Student: What is the target?

Tutor: A DUF2620 domain-containing protein from the Terrabacteria group, possibly just one domain of it.

Student: Here are the sequences. Where is the site?

Target: MKIAIGGMQKREMEEAVKKACPEAETIVTTDMGAVPLLKDGRADYYFGACESGGGAAISILIGLMGYGKCCTVCKNGGKPNEEEIRKYVKDGKICFGMTVSNIDGTVPVLMKVLLEQENH

Starting nanobody: QVQLVESGGGLVQPGGSLRLSCVASGFTSIFTTMNWFRQAPGKEREFVAGVWYEGDETYYADSVKGRFTVSRDDAKNTVYLQMNSLKPEDTGVYYCKRRDARNNRILWGQGTQVTVSS

Here is the predicted structure of the unmutated complex.
């Protein structure tokens, strides 16, 4: 599993991904840099954090990958919802935005759902 | 259940050509991406070529640009990798990887061996 990382607090995001799945490969890049990686399959998913989780970390991806490929999984003041994330993934989402304030709470839930996809 | 089967590998001399095929079983295969990866013994799997279906965009690793070409036959649910001017460095197991658009699952084939040796 290869995760492209953009947005804010990229080191914290990378650490959270590696903690949840030590075998995962991470590619620290930018919003723009992630697009060709996702399109040619060098990256499987994109994680990006911003302050509110309102979409700033995925806005370029929405424009270049399409709205149907992108979602926000945790906003500031909220919690990740595993069933909601599972639905997003089944609907074709591959770019995931979240608040910087809950990277550690969000990434484990998100990685659990994504790992389920690789075993089928 | 969709399965990917690669074929067309073999032993060739340097400068030779091979065409790899990746066939998806299970009929109604709609994909967002298709990629070729390769792995030499003792090395990590590396990207070779890819297709972003929605934009009809193709991508190549620098080491294969100008020598390798991806193509597809959607009616046969098949993607090809035409490999020309083969070098010993191209030796490895070649894997097909696809993302299924219906369920967002990532699928890998079993791989096909390519050996370039005099």
């Amino acid at each position: 599993m290869k995760i492209a990382i953009g947005g804010m607090q990229k080191r914290e995001m990378e650490e959270a991904v590696k903690k949840a799945c030590p075998e995962a490969e991470t590619i620290v890049t930018t919003d723009m840099g992630a697009v060709p990686l996702l399109k040619d399959g060098r990256a499987d998913y994109y994680f990006g954090a911003c302050e509110s989780g309102g979409g700033a970390a995925i806005s370029i991806l929405i424009g270049l990958m399409g709205y149907g490929k992108c979602c926000t999984v945790c906003k500031n003041g909220g919690k990740p919802n595993e069933e909601e994330i599972r639905k997003y993934v089944k609907d074709g989402k591959i770019c995931f935005g979240m608040t910087v304030s809950n990277i550690d709470g969000t990434v484990p839930v998100l990685m659990k759902v994504l790992l389920e996809q690789e075993n089928h | 259940q969709v399965q990917l089967v690669e074929s067309g590998g073999g032993l060739v001399q340097p400068g030779g050509s091979l065409r790899l095929s990746c066939v998806a079983s299970g009929f109604t295969s709609i994909f967002t991406t298709m990629n070729w990866f390769r792995q030499a013994p003792g090395k990590e799997r590396e990207f070779v070529a890819g297709v972003w279906y929605e934009g009809d965009e193709t991508y190549y690793a620098d080491s294969v640009k100008g020598r390798f070409t991806v193509s597809r036959d959607d009616a046969k649910n098949t993607v090809y990798l035409q490999m020309n001017s083969l070098k010993p460095e191209d030796t490895g197991v070649y894997y097909c990887k696809r993302r299924d658009a219906r369920n967002n699952r990532i699928l890998w084939g079993q791989g096909t061996q390519v050996t370039v040796s005099s």

Tutor: It spans the target's L38 to Y45, M65 and K69, V89 to I94, and the C-terminal end around Q117. Nanobody numbering is sequential along the chain. Every structure and binding effect here is computed, not measured.

Student: Should the binder variant with R99Y and N104M bind worse than the starting design?

Tutor: Yes, far worse, by prediction. In CDR3, R99 hydrogen-bonds to the backbone of target D44 and rests against I94, while N104 bonds to the target backbone at V89, K93 and Q117. The variant has no reliable placement, perhaps because neither replacement reproduces those polar side-chain bonds.

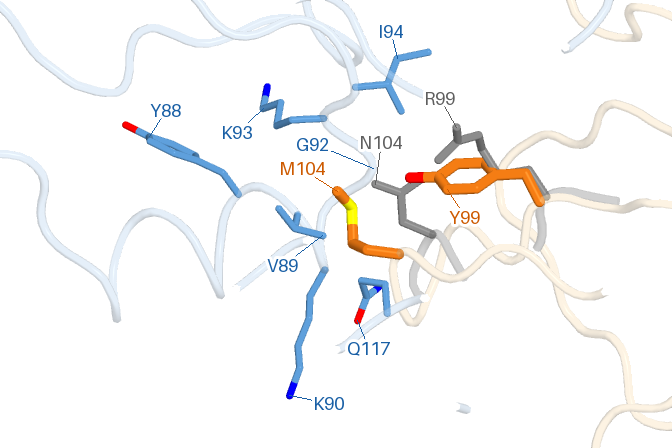
R99Y and N104M overlaid on the earlier pose near target V89, K93 and I94, with old side chains gray, new ones orange and target residues blue. Each close-up shows one of several predicted models, with close polar atoms joined by dashes; some don't hold up in repeat predictions, and the text doesn't count them.

Student: Do R99M, N103I and I106K weaken the interaction?

Tutor: Yes, the predicted weakening is large, and the docking is uncertain. Methionine lacks arginine's hydrogen-bond donors, and lysine puts a charge where binder I106 lay against target D44. N103 bonded to target Q117 through its backbone, which isoleucine retains.

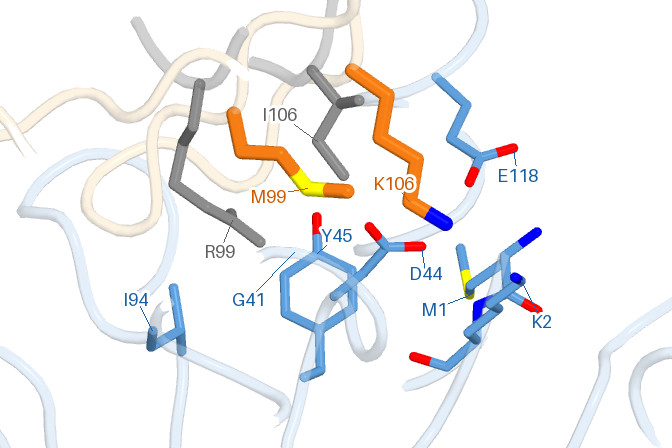
R99M and I106K overlaid on the earlier pose near target D44 and I94.

Student: After M34N and Y59N, is binding more or less avid?

Tutor: More avid, the prediction suggests. In CDR2, Y59 lay across target P36, K39 and D40; the smaller asparagine hydrogen-bonds to D40, plausibly suiting that acidic residue. Binder N35 and F37 also settle against target D40 and R42. Position 34, in CDR1, makes no lasting contact either way. Both edits carry forward, with neither isolated.

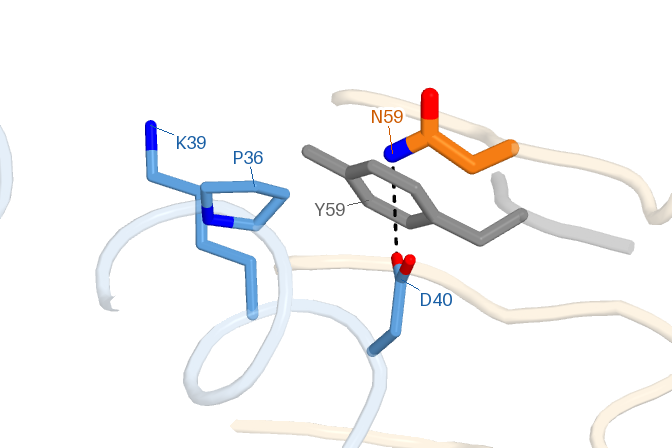
Y59N beside target P36, K39 and D40.

Student: Do N59H, R99H and R105L make a better or worse binder than the best design so far?

Tutor: A much worse one, computationally. H59 trades the hydrogen bond to target D40 for contact with K39. H99 lies against target D44 and Y45 without arginine's backbone bond. In CDR3, R105 touched target Q117 and bonded to H120, whereas leucine only grazes that end. Each edit loses a hydrogen bond, so any could contribute.

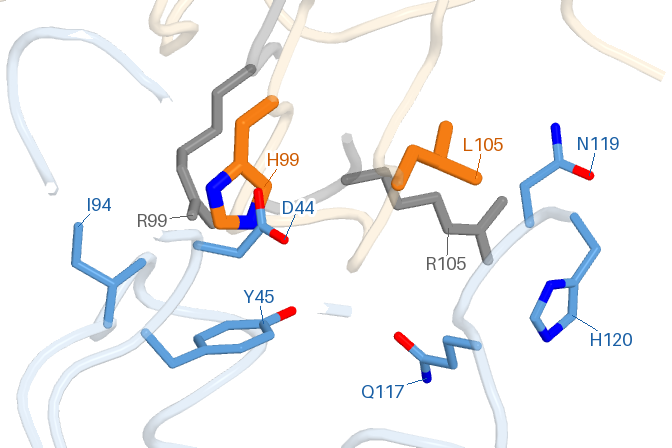
R99H and R105L near target D44, Y45, Q117 and H120.

Student: Up, down or flat: how do R99Q and I106A affect binding?

Tutor: Predicted binding goes far down, with no dependable pose. Both original residues meet target D44. Glutamine is shorter than arginine and uncharged, and alanine offers little surface, so that spot may lose support from both.

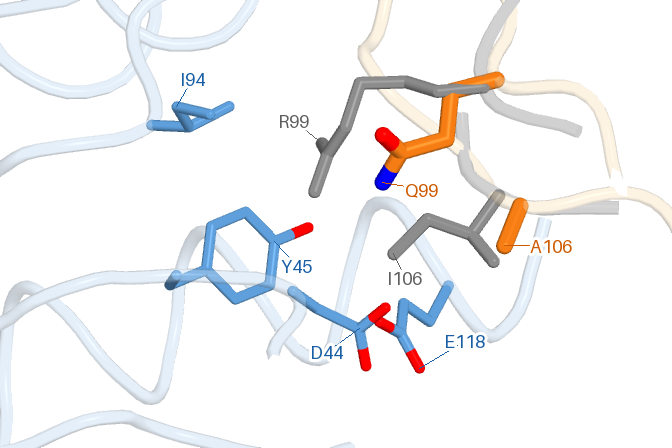
R99Q and I106A near target D44, Y45 and I94.

Student: Should N35S with R105S bind worse than the best design so far?

Tutor: Yes, it is expected to bind much worse. In CDR1, N35 bonded to the backbone of target D40, which serine hardly reaches. S105 loses target H120 and only brushes Q117. Both serines may simply be too short.

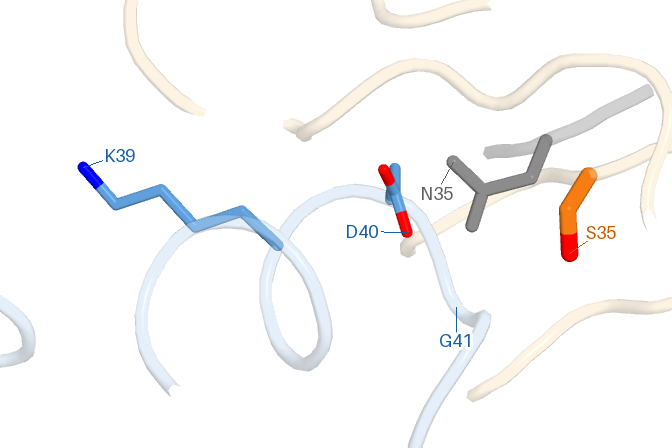
N35S beside target K39, D40 and G41.

Student: Do T33S, R99N and I106L weaken the interaction?

Tutor: Yes, severely in the prediction, which finds no trustworthy arrangement. T33, in CDR1, only skimmed target L38 and K39. The likelier costs lie at target D44, where asparagine lacks arginine's reach and leucine reshapes the neighbouring contact.

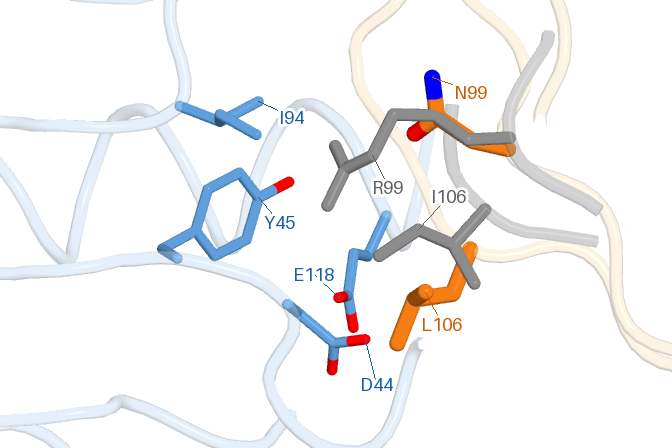
R99N and I106L overlaid on the earlier pose near target D44 and I94.

Student: With N103T and N104G, is binding more or less avid?

Tutor: Much less avid, as modelled. T103 keeps the backbone bond to target Q117. Glycine, having no side chain, loses N104's hydrogen bonds and scarcely meets target G92 and I94, making it the likelier cause.

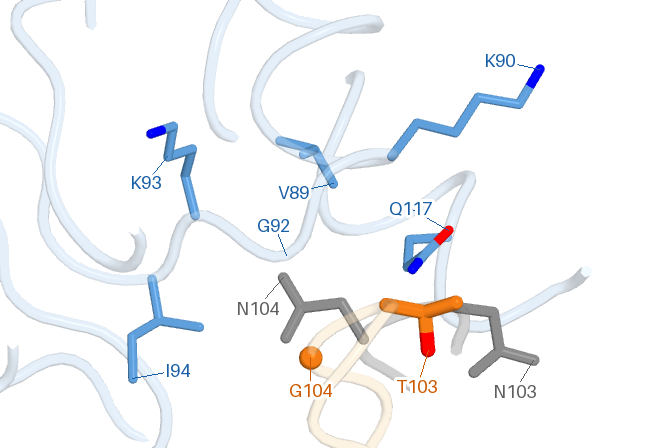
N103T and N104G near target V89, G92, K93 and Q117.

Student: Do I30T, T58I and N103T give a better or worse binder?

Tutor: A better one, by prediction, and all three carry forward. Position 30 in CDR1 and 58 in CDR2 have no stable target contact before or after, and T103 now only brushes target Q117. The contacts don't explain the gain, but threonine's tolerance here strengthens the suspicion against N104G.

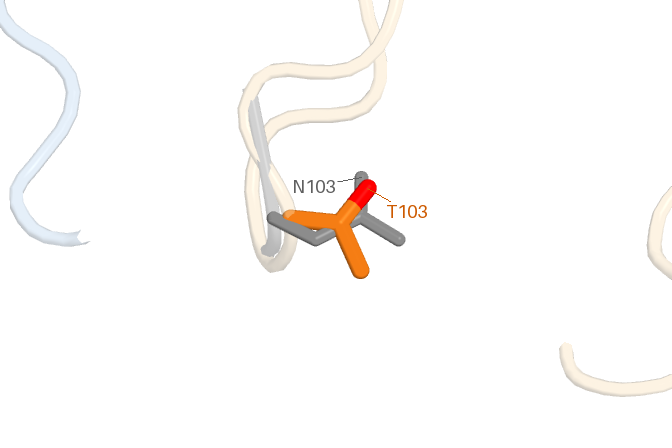
N103T, with no target residue close enough to be drawn.

Student: Up, down or flat for E54V, N104S and R105K?

Tutor: Sharply down, in the calculation. Valine removes CDR2's salt bridge to target K69. S104 bonds to target K69 and G92 instead of V89, K93 and Q117, suggesting a shifted loop. K105 keeps the charge but loses arginine's bonds to the backbone of target Q117 and H120.

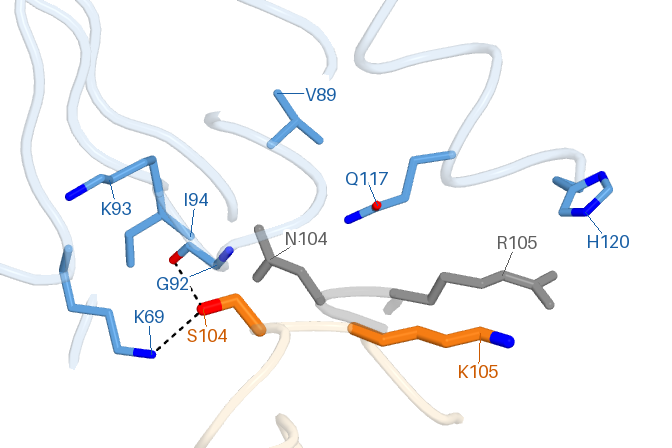
N104S and R105K near target K69, G92, Q117 and H120.

Student: Should R99M with R102N bind worse than the best design so far?

Tutor: Yes, far worse, it is predicted. Position 102 in CDR3 just skims target K90 either way. M99 lies against target D44 and I94 but lacks the backbone bond, and binder N104 loses its bond to Q117. This suggests that hydrophobic bulk cannot replace arginine.

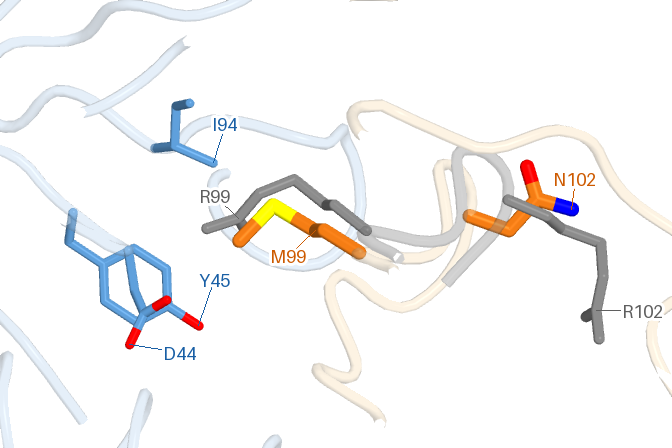
R99M and R102N, with target D44, Y45 and I94.

Student: Do T33V, E57K and I106F weaken the interaction?

Tutor: Yes, the computed loss is large, and no convincing complex forms. E57, in CDR2, made a salt bridge with target K39, which lysine would probably repel. Valine also removes a hydroxyl beside K39, and phenylalanine adds bulk near target D44.

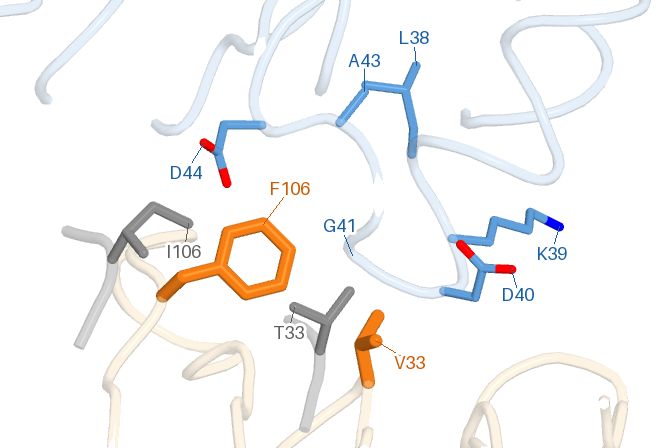
T33V and I106F near target K39, D40 and D44.

Student: After W52Y, K97H and R105Q, is binding more or less avid?

Tutor: Far less avid, it is predicted, with the placement unresolved. W52, in CDR2, spanned target K39, M65 and K69, which tyrosine's smaller ring may cover poorly. K97, in CDR3, bonded to the backbone of target G41 and paired with D44; histidine is shorter and mostly neutral. The effect of replacing R105, beside target Q117 and H120, is inseparable here.

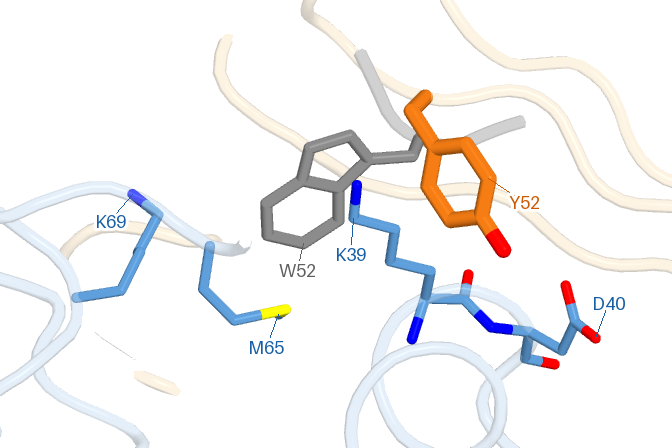
W52Y overlaid on the earlier pose near target K39, M65 and K69.

Student: Do T33S and R105Q make a better or worse binder?

Tutor: A better one, as modelled, and both carry forward. Q105 gives up target H120 but still touches Q117 and bonds to its backbone. S33 eases away from target K39, and binder E54 loses its salt bridge to K69. These losses don't explain the gain, though both edits now look unlikely to have caused the earlier declines alone.

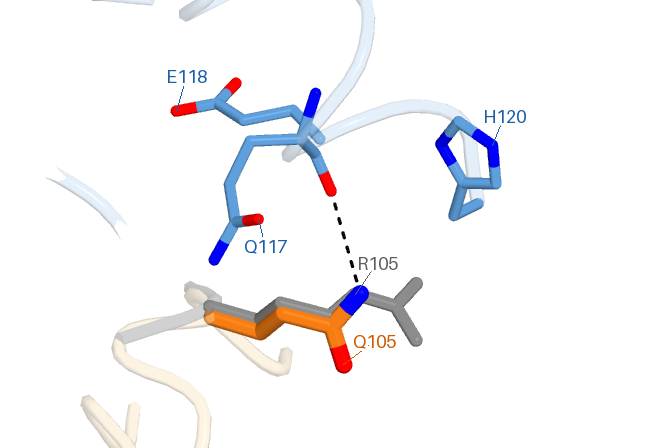
R105Q beside target Q117, E118 and H120.

Student: Up, down or flat for N35L and K97N?

Tutor: Steeply down, by prediction, without a credible pose. Leucine's side chain cannot make N35's bonds to the backbone of target K39 and D40. Asparagine lacks the charge K97 offered target D44, and probably its reach to G41.

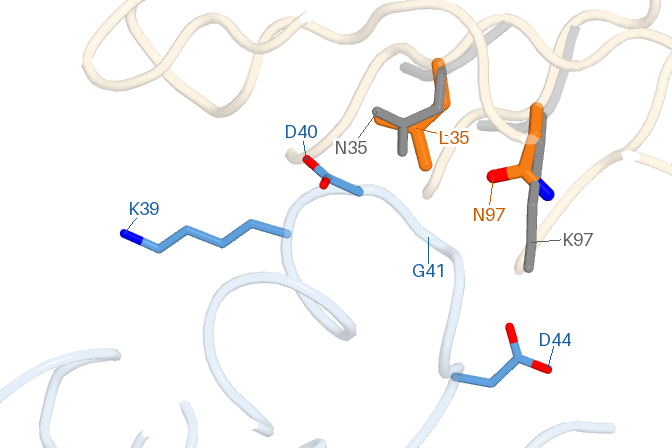
N35L and K97N overlaid on the earlier pose near target K39, D40, G41 and D44.

Student: Should R99Q with Q105R bind worse than the best design so far?

Tutor: Yes, it is expected to be much worse. Q99 makes only glancing contact with target D44, Y45 and I94, and R105 rests on H120 without the bond to Q117. Earlier best designs had R105, so losing R99 is the stronger suspect.

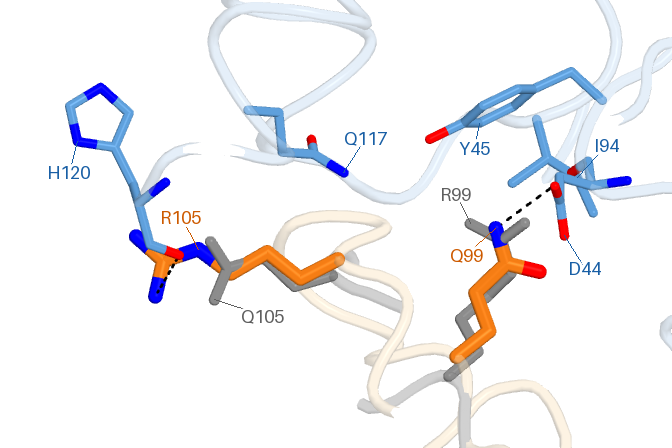
R99Q and Q105R near target D44, I94, Q117 and H120.

Student: Which design is best overall?

Tutor: The one carrying I30T, T33S, M34N, T58I, Y59N, N103T and R105Q. It is predicted to bind far better than the start, with a confidently modelled interface.

Final nanobody: QVQLVESGGGLVQPGGSLRLSCVASGFTSTFTSNNWFRQAPGKEREFVAGVWYEGDEINYADSVKGRFTVSRDDAKNTVYLQMNSLKPEDTGVYYCKRRDARTNQILWGQGTQVTVSS

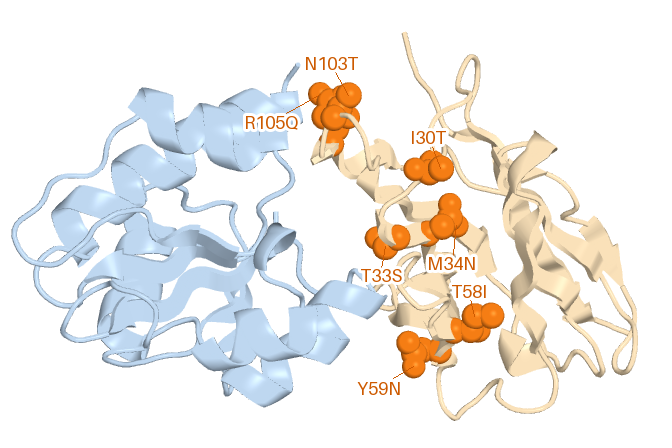
The whole final complex, with the target pale blue, the binder pale orange and side chains that differ from the start as orange spheres.

Student: What does this target want from a binder?

Tutor: The predictions favor polar side chains that reach its exposed backbone: binder N35 to target K39 and D40, K97 to G41, R99 to D44, N104 to V89 and K93, and Q105 to Q117. They favor opposite charges too, binder K97 against target D44 and E57 against K39. Around these, binder W52 covers target K39, M65 and K69, framework F37 and F47 meet R42, and I106 lies against D44.

They favor asparagine at binder position 59, although its bond to target D40 is not a steady feature of the final complex, and they tolerate threonine at 103 and serine at 33. They disfavor shortening the polar anchors, making them hydrophobic or reversing E57's charge. Every variant replacing R99 is predicted to bind far worse, but edits always come in groups, so each position's role remains an inference.